A glutamate projects from a helix of the bacterial RNA-binding protein yhbY, beside a patch of small and hydrophobic side chains on that helix and a neighbouring strand. This surface is the target of the nanobody (VHH) varied below. Nothing here is measured: the structures and the effects on binding all come from computational prediction.

Target: MQLAGFQRKHLKGLAHGLKPIVFVGKEGLTDPVHDAVEEALLGHELIKVRFLDFKDQRKDLAEKLAKKSQSALVGMIGHLAILYRPHPEPEHRRVELPTKKDKKEKKKDK

Starting binder: QVQLVETGGGLVQPGGSLRLSCTASGFSVSKHIMTWYRQAPGKQRELVAVIFSRTGYTNYTDSVRGRFTISRDNTKNMVYLQMNSLKPEDTAVYYCNVYPSESWGQGTQVTVSS

The two are predicted to dock like this:
């Protein structure tokens, strides 16, 4: 999934206030972790995953996690990976991505 | 209206046990990620435990791992935190919450003291 730079910035801003709810421990990307990520993405679309270890490997593991869940890796903040996947049904989507139209409307009233 | 009411706190000696209960109304705990948080005096609220609805995935902050167990009863629409081997540093107000809500109940006080 491809995200424009302003969309990544927007998602990082929204994620700042979120608490991580999926944790990757020393056992790595286990089936329960993958299943938890899937449930969290379906319910919330934008989540943070905390790596409890894996210093040099965190980004590679985060990319593998994003690939398997068919989500976008929005970015890394220290031990945290930010994942985004919009709900497949548009009427259930809660996280809005800004578009080029939204940027133009924000400048219009000045 | 979504409400969460925490009960079961109290005064207990170190090494003791307590079971906290969270009664939910206005939504089904079986369909949501449920959490316990705690806040000690002068400190920030911190995550203690999480339980997922579909997978049953659970996790805990390191300081309570192996001592605390989160669980739920879908028929009673309740979430529990079983706290064993309690230590003075577990003293806090405990809150349950439905992820990702920013609304908090009154919580239940747990005090671990000789």
């Amino acid at each position: 999934m491809q995200l424009a730079g302003f969309q990544r910035k927007h998602l990082k801003g929204l994620a700042h206030g979120l608490k991580p709810i999926v944790f990757v421990g020393k056992e790595g990307l286990t089936d329960p972790v993958h299943d938890a990520v899937e449930e969290a993405l379906l319910g919330h679309e934008l989540i943070k995953v905390r790596f409890l270890d894996f210093k040099d490997q965190r980004k590679d593991l985060a990319e593998k996690l994003a690939k398997k869940s068919q989500s976008a890796l929005v970015g890394m903040i220290g031990h945290l990976a930010i994942l985004y996947r919009p709900h497949p049904e548009p009427e259930h989507r809660r996280v809005e991505l800004p578009t080029k139209k939204d940027k133009k409307e924000k400048k219009k009233d000045k | 209206q979504v409400q969460l009411v925490e009960t079961g706190g109290g005064l207990v000696q170190p090494g003791g046990s307590l079971r906290l209960s969270c009664t939910a109304s206005g939504f089904s705990v079986s369909k949501h990620i449920m959490t316990w948080y705690r806040q000690a005096p002068g400190k920030q609220r911190e995550l203690v435990a999480v339980i997922f609805s579909r997978t049953g995935y659970t996790n805990y902050t390191d300081s309570v791992r192996g001592r605390f167990t989160i669980s739920r009863d879908n028929t009673k629409n309740m979430v529990y935190l079983q706290m064993n081997s309690l230590k003075p540093e577990d003293t806090a107000v405990y809150y349950c919450n439905v992820y990702p809500s920013e609304s908090w109940g009154q919580g239940t006080q747990v005090t671990v003291s000789s």

Numbering is sequential along each chain, without an antibody scheme. In the starting model, binder residues S53, R54 and T55 of CDR2 hydrogen-bond to that glutamate, target E39. Binder F52, Y57 and N59 lie along the helix and strand, framework residues Y37 and L47 meet target K19 and F23, and Y99 and P100 of CDR3 reach target H44. Replacements are always in the binder, and each variant is compared with the parent, the best design so far.

## Trial 1

The binder receives S53K/P100T, and the predicted outcome for binding is a decline. In CDR2, K53 keeps the backbone hydrogen bond to target E39 but not the serine's side-chain bond, and forms no salt bridge despite its charge. Binder T55 also loses a bond to E39. In CDR3, T100 only grazes target H44, where proline rested, while binder Y99 gains a bond to the target K19 backbone. Either replacement could be responsible.

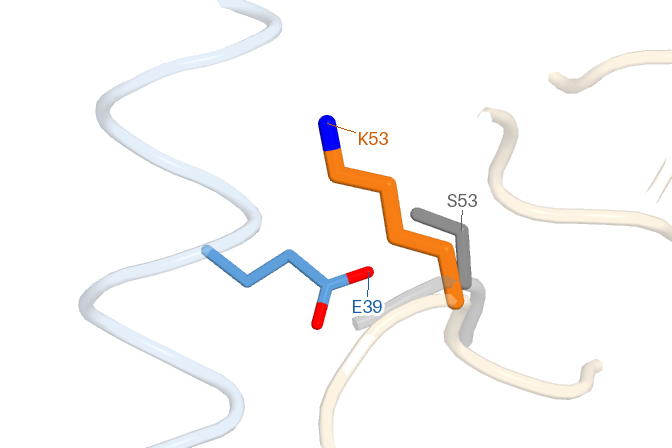
S53K beside target E39, with the old side chain gray, the new one orange and target residues blue. Each close-up shows one of several predicted models, with close polar atoms joined by dashes; the text goes by what most predictions agree on, which may be fewer bonds.

## Trial 2

For S53T/Y99F, predicted binding is far lower. T53 still bonds to target E39, and F99 still lies against target I21 and H44. The loss appears at binder T55, which lets go of target D35 and E39. Threonine's extra methyl may disturb the CDR2 turn, but removal of the tyrosine hydroxyl cannot be ruled out.

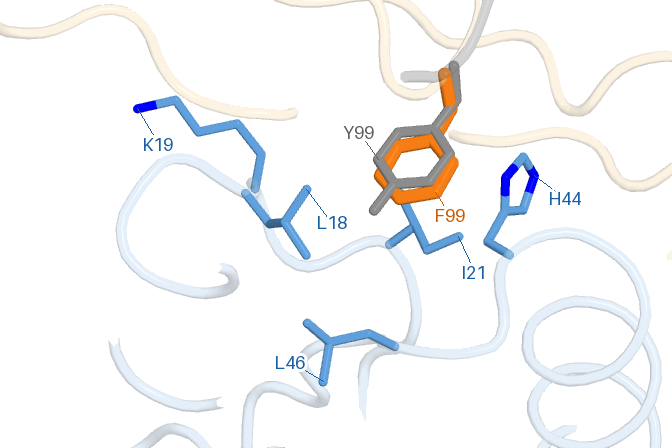
Y99F with target L18, K19, I21, H44 and L46.

## Trial 3

The P100L variant's predicted affinity sinks far below the parent's. Leucine keeps the contact with target H44 and reaches target L18, and binder I33 and Y99 gain contacts. However, binder L47 leaves target F23, F52 leaves target A40, and T55 loses its backbone bond to target E39. Proline may help set the shape of CDR3, and so the seating of the whole binder.

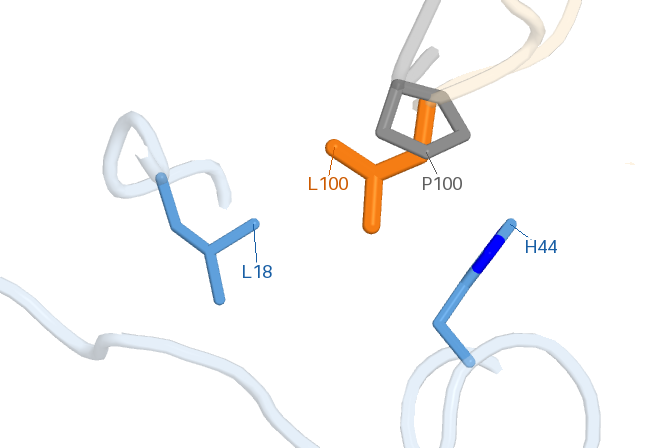
P100L with target L18 and H44.

## Trial 4

The next change is F52N/T55Y, and the computed result is a steep decline in binding. No reliable pose emerges. In the parent, F52 covers target I21, V22, A36, E39 and A40, a largely nonpolar patch that suits asparagine poorly. Tyrosine also puts a bulky ring where T55 bonds to target E39, so either replacement could disrupt the site.

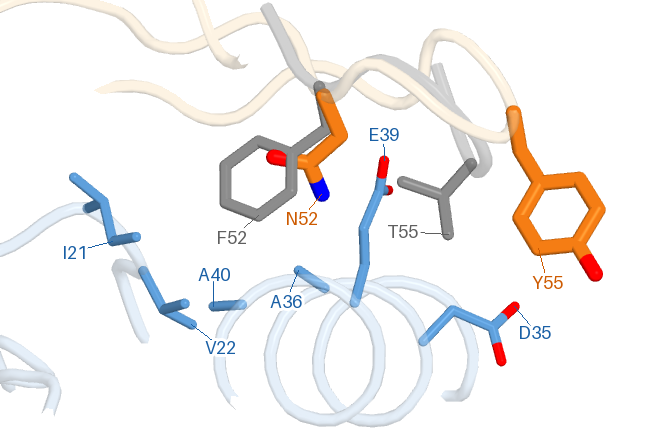
F52N/T55Y with target I21, V22, D35, A36, E39 and A40.

## Trial 5

With V50I/N59K, modelled binding is much lower. In the parent's CDR2, V50 just brushes target I21 and N59 lies against target F23. The pair adds a methylene at the first contact and a long, charged chain at the second. The variant cannot be placed with confidence, leaving no contacts to tell the two effects apart.

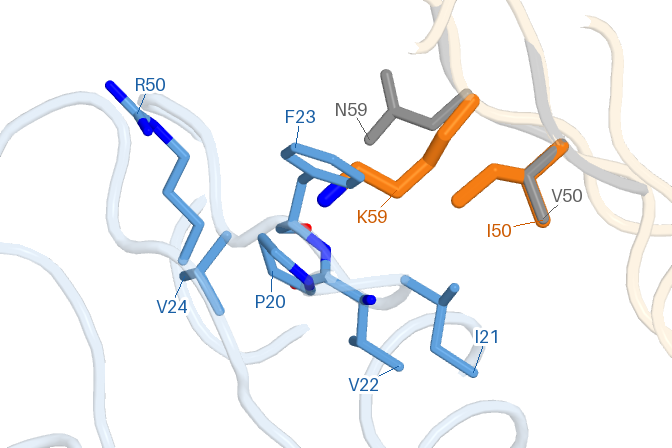
V50I/N59K laid onto the parent's pose, near target I21, V22 and F23.

## Trial 6

The affinity of F52N/Y57H is expected to fall well below the parent's. Its position on the target is uncertain. Besides removing the F52 ring, it takes away the Y57 hydroxyl, which is suited to that residue's hydrogen bond with the target F23 backbone. F52N is shared with trial 4, making it a suspect, though it is never tested alone.

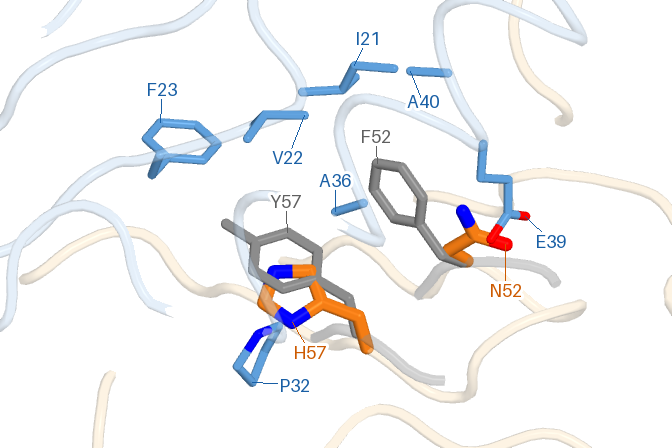
F52N/Y57H laid onto the parent's pose, near target I21, V22, F23, A36 and E39.

## Trial 7

A single replacement is made, F52R, and the predicted outcome is a large loss of binding. No dependable pose is found. Arginine might in principle pair with target E39, but it brings a charge to the nonpolar surface of target I21, V22, A36 and A40. That surface appears to prefer a flat, uncharged ring.

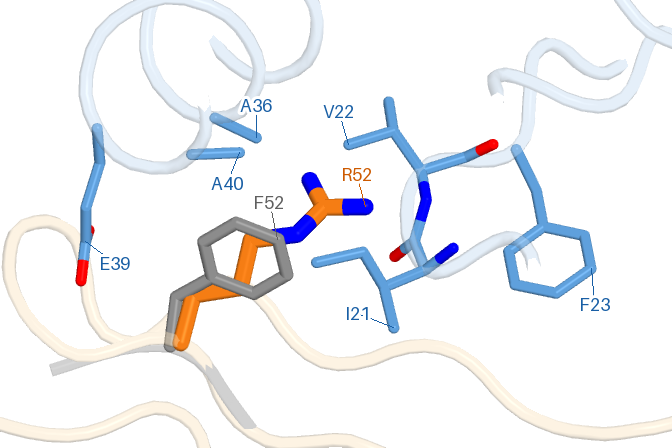
F52R laid onto the parent's pose, near target I21, V22, A36, E39 and A40.

## Trial 8

For F52I/T55K, computed binding is lower. I52 still meets target A36 and E39 but no longer reaches I21, V22 or A40. K55 keeps a backbone bond to target E39 while giving up threonine's side-chain bond and its contact with target D35. Binder S53 and Y57 lose hydrogen bonds too. Hydrophobicity alone seems insufficient at position 52, although lysine may share the blame.

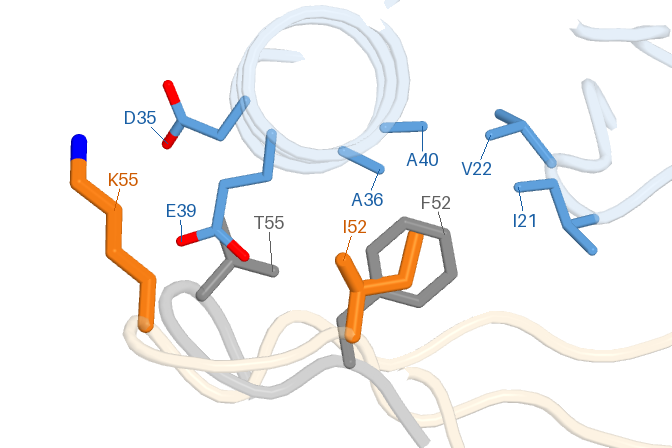
F52I/T55K with target I21, V22, D35, A36, E39 and A40.

## Trial 9

The F52Y/Y57H variant's predicted affinity stays about level with the parent's. Y52 covers less of the patch but hydrogen-bonds to the target I21 backbone. H57 trades the bond to target F23 for one to D35, and lies against target P32. Binder T55 loses its bonds to target E39. Gains and losses may roughly cancel, and the parent is retained.

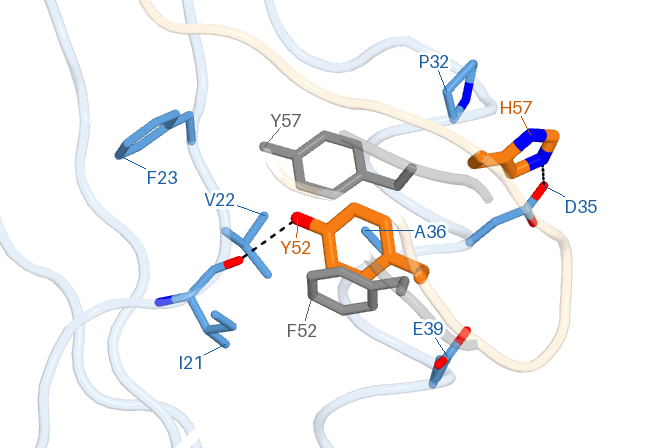
F52Y/Y57H with target I21, F23, P32, D35, A36 and E39.

## Trial 10

The binder is given Y99G, and the modelled outcome for binding is a sharp decline. No trustworthy pose remains. Glycine removes the ring that spans target I21 and H44 and makes CDR3 more flexible, either of which could unsettle this end of the interface.

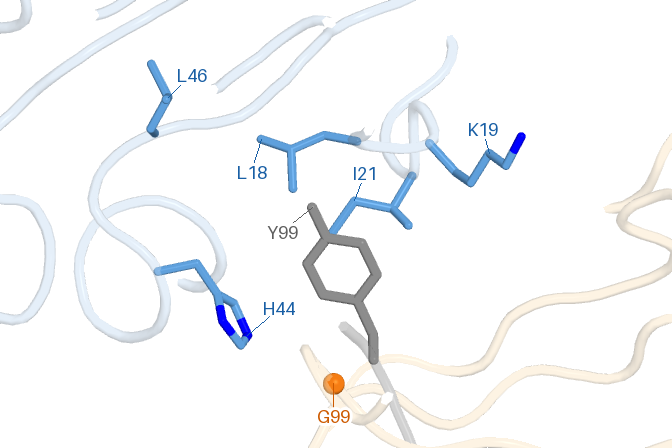
Y99G laid onto the parent's pose, near target K19, I21 and H44.

## Trial 11

With F52L/Y57W, predicted binding is far lower. Like isoleucine, L52 keeps only target A36 and E39. W57 loses the bond to the target F23 backbone and the contact with A36, and merely skims target D35. Shape and hydrogen bonding seem to matter more here than hydrophobic bulk.

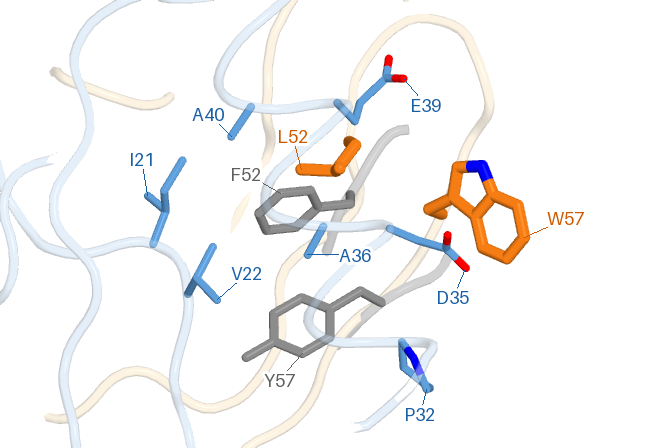
F52L/Y57W with target I21, V22, P32, D35, A36 and E39.

## Trial 12

The S53A variant's computed affinity rises above the parent's. Alanine gives up the side-chain hydrogen bond to target E39 and keeps the backbone one. The contacts do not explain the gain, though a small methyl group may suit the turn. Loss of the serine hydroxyl is therefore unlikely to account for trial 1. S53A is carried forward.

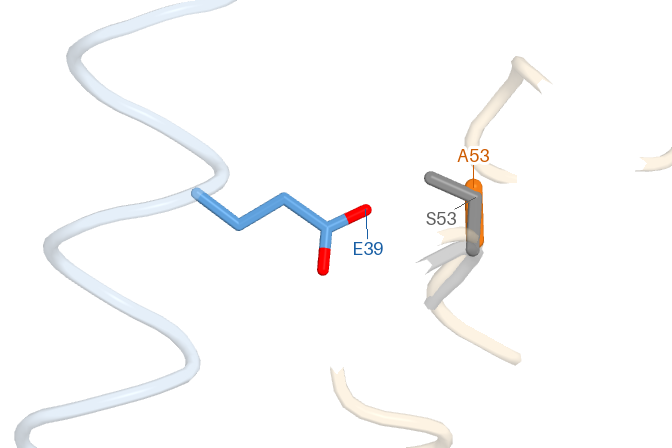
S53A beside target E39.

## Trial 13

The new parent receives R54K/T55S, and the predicted outcome for binding is an improvement. K54 retains arginine's positive charge and backbone bond to target E39. S55 retains threonine's contact with target D35 and its backbone and side-chain bonds to E39. Binder I33 in CDR1 now meets target I21. Slimmer side chains may let the loop settle, but neither replacement can be credited separately. Both are kept.

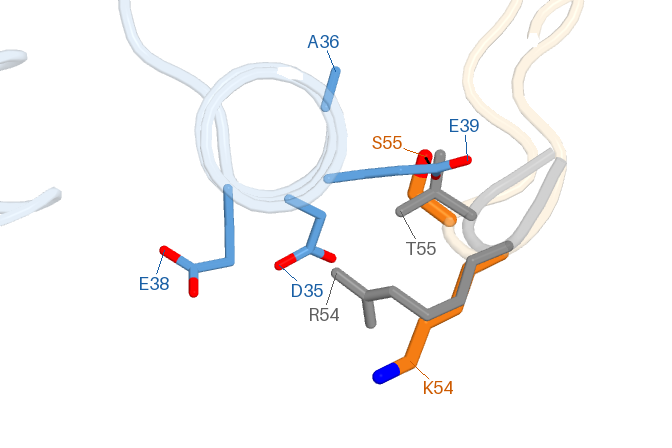
R54K/T55S with target D35, A36, E38 and E39.

## Trial 14

For I33V/S55E, modelled binding is much lower. The shorter V33 makes only glancing contact with target I21. E55 loses the bonds to target E39 and scarcely reaches D35, and binder V50, F52 and Y57 also shed contacts. Repulsion between the new carboxylate and the two target acids is plausible, though valine may contribute.

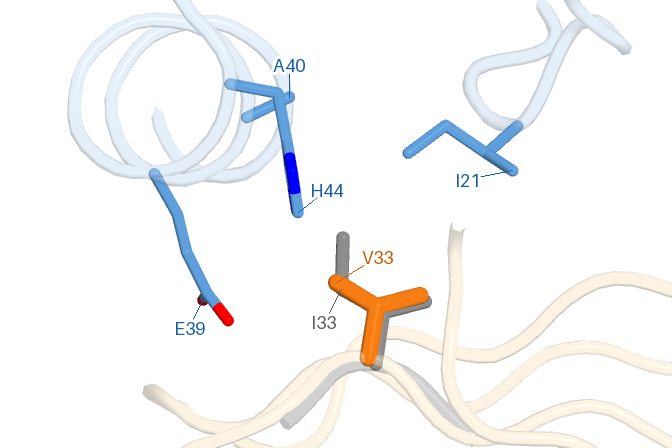
I33V with target I21, E39, A40 and H44.

## Trial 15

The predicted affinity of Y57R drops far below the parent's. Arginine forms a salt bridge with target D35 but abandons tyrosine's contacts with target V22, P32 and A36 and its bond to the F23 backbone. The binder shifts: its N59 takes over that bond and its T61 and D62 reach the target, while its I33, F52 and K54 lose contacts. The salt bridge apparently cannot repay the lost fit.

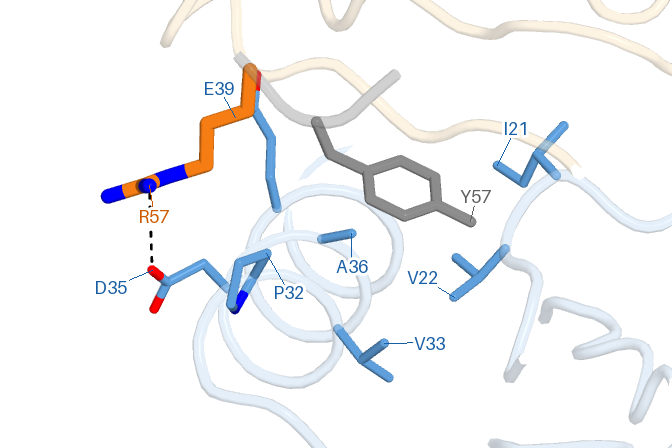
Y57R with target V22, P32, D35, A36 and E39.

## Trial 16

The change is F52K/Y99F, and the computed outcome is a severe decline in binding. The pose is unresolved. Lysine puts a charge on the patch around target I21 and A36, as arginine did in trial 7, which could suffice. Y99F keeps a ring for target H44, but it also accompanied the decline in trial 2.

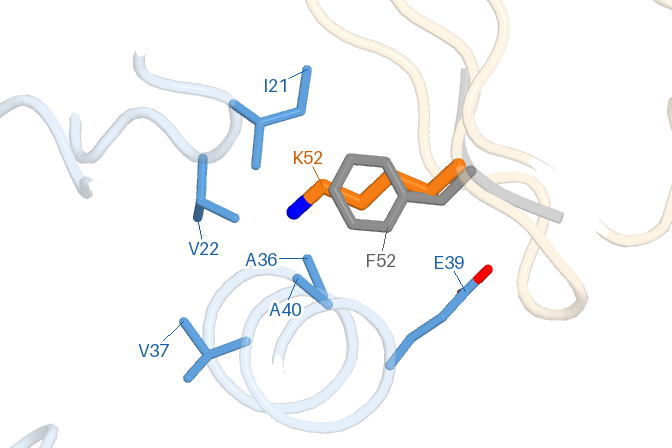
F52K laid onto the parent's pose, near target I21, V22, A36, E39 and A40.

## Trial 17

With A53E/Y99R, expected binding is far lower. The model gives no credible placement. E53 would set a negative charge beside target E39, and R99 replaces the ring against target I21 and H44 with a flexible, charged chain. Either could be disruptive.

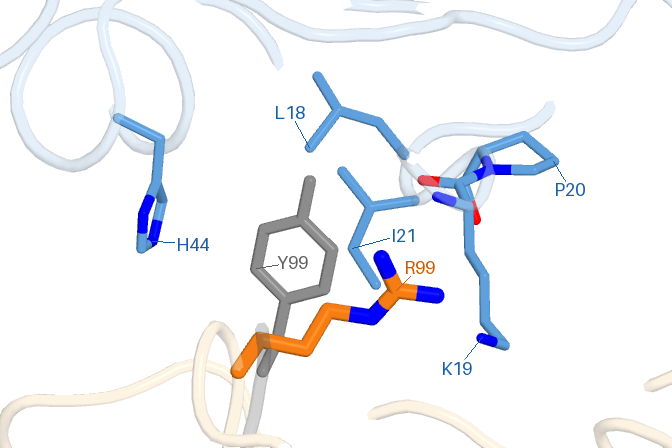
Y99R laid onto the parent's pose, near target K19, I21 and H44.

## Trial 18

The V29I/V50I variant's predicted affinity climbs above the parent's. Position 29 in CDR1 has no consistent target contact before or after. I50 lies against target I21, as valine did, while binder I33 loses that contact. Isoleucine may fill the space better, but an indirect effect of I29 is also possible. The result casts suspicion on N59K in trial 5, although the parents differ. Both replacements are kept.

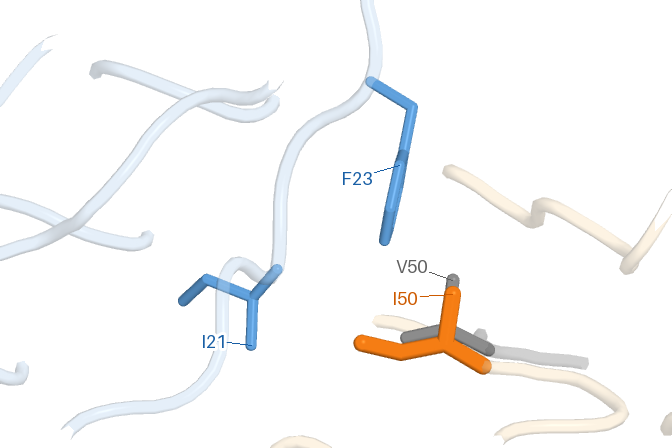
V50I with target I21 and F23.

## Trial 19

The binder takes F52Y/S55T, and the predicted outcome for binding is a large decline. Y52 bonds to the target I21 backbone but covers less of the patch, and T55 touches target D35 without bonding to E39. Binder Y57 and N59 lose their hold on target F23, although I33 and I50 gain contacts. Threonine bonded to E39 in the starting design, and trial 9 also lost those bonds, so the Y52 hydroxyl may displace the loop.

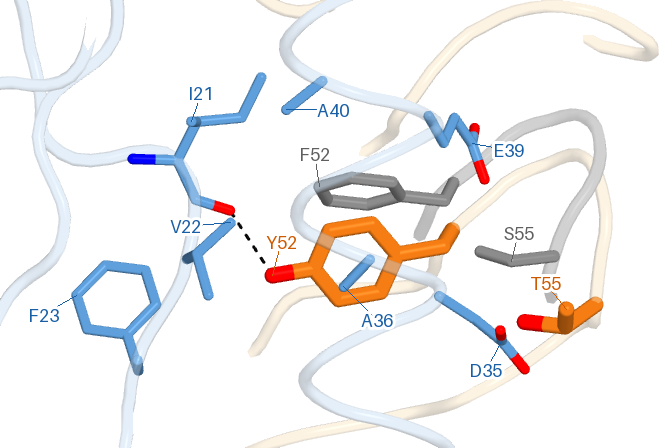
F52Y/S55T with target I21, V22, F23, D35, A36 and E39.

## Final design

The best design is that of trial 18, carrying V29I/V50I/S53A/R54K/T55S. Its interface is modelled with confidence, and its predicted binding is far better than that of the starting design.

Final binder: QVQLVETGGGLVQPGGSLRLSCTASGFSISKHIMTWYRQAPGKQRELVAIIFAKSGYTNYTDSVRGRFTISRDNTKNMVYLQMNSLKPEDTAVYYCNVYPSESWGQGTQVTVSS

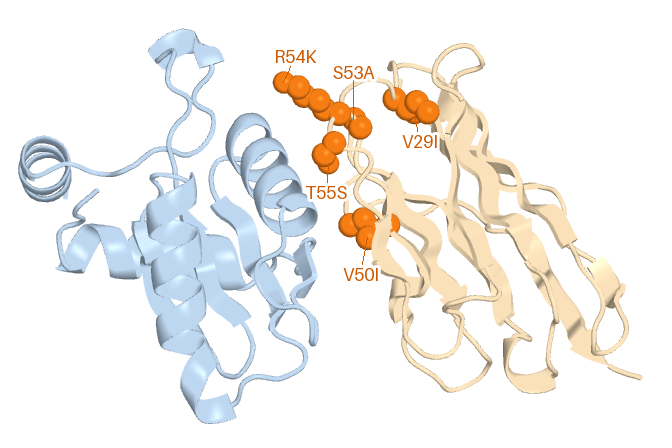
The final complex, target pale blue and binder pale orange, with side chains that differ from the start as orange spheres.

The predictions favor a CDR2 turn that holds target E39 through the backbone of binder positions 53 to 55, with alanine at 53, lysine at 54 and a small hydroxyl side chain at 55. They favor phenylalanine at 52 over the nonpolar patch, tyrosine at 57 bonding to the target F23 backbone, and tyrosine at 99 across target I21 and H44, followed by proline. Binder I50 against target I21, with L47 and N59 against target F23, completes the interface.

Variants with charged, small polar or aliphatic residues at 52, acids near target E39, or no ring at 99 are all predicted to bind less well, though many carry a second replacement. Positive charge aimed at the target's acids brings no predicted benefit at 53, 55 or 57. The predicted gains come from small changes that leave the aromatic contacts and the backbone hydrogen bonds in place.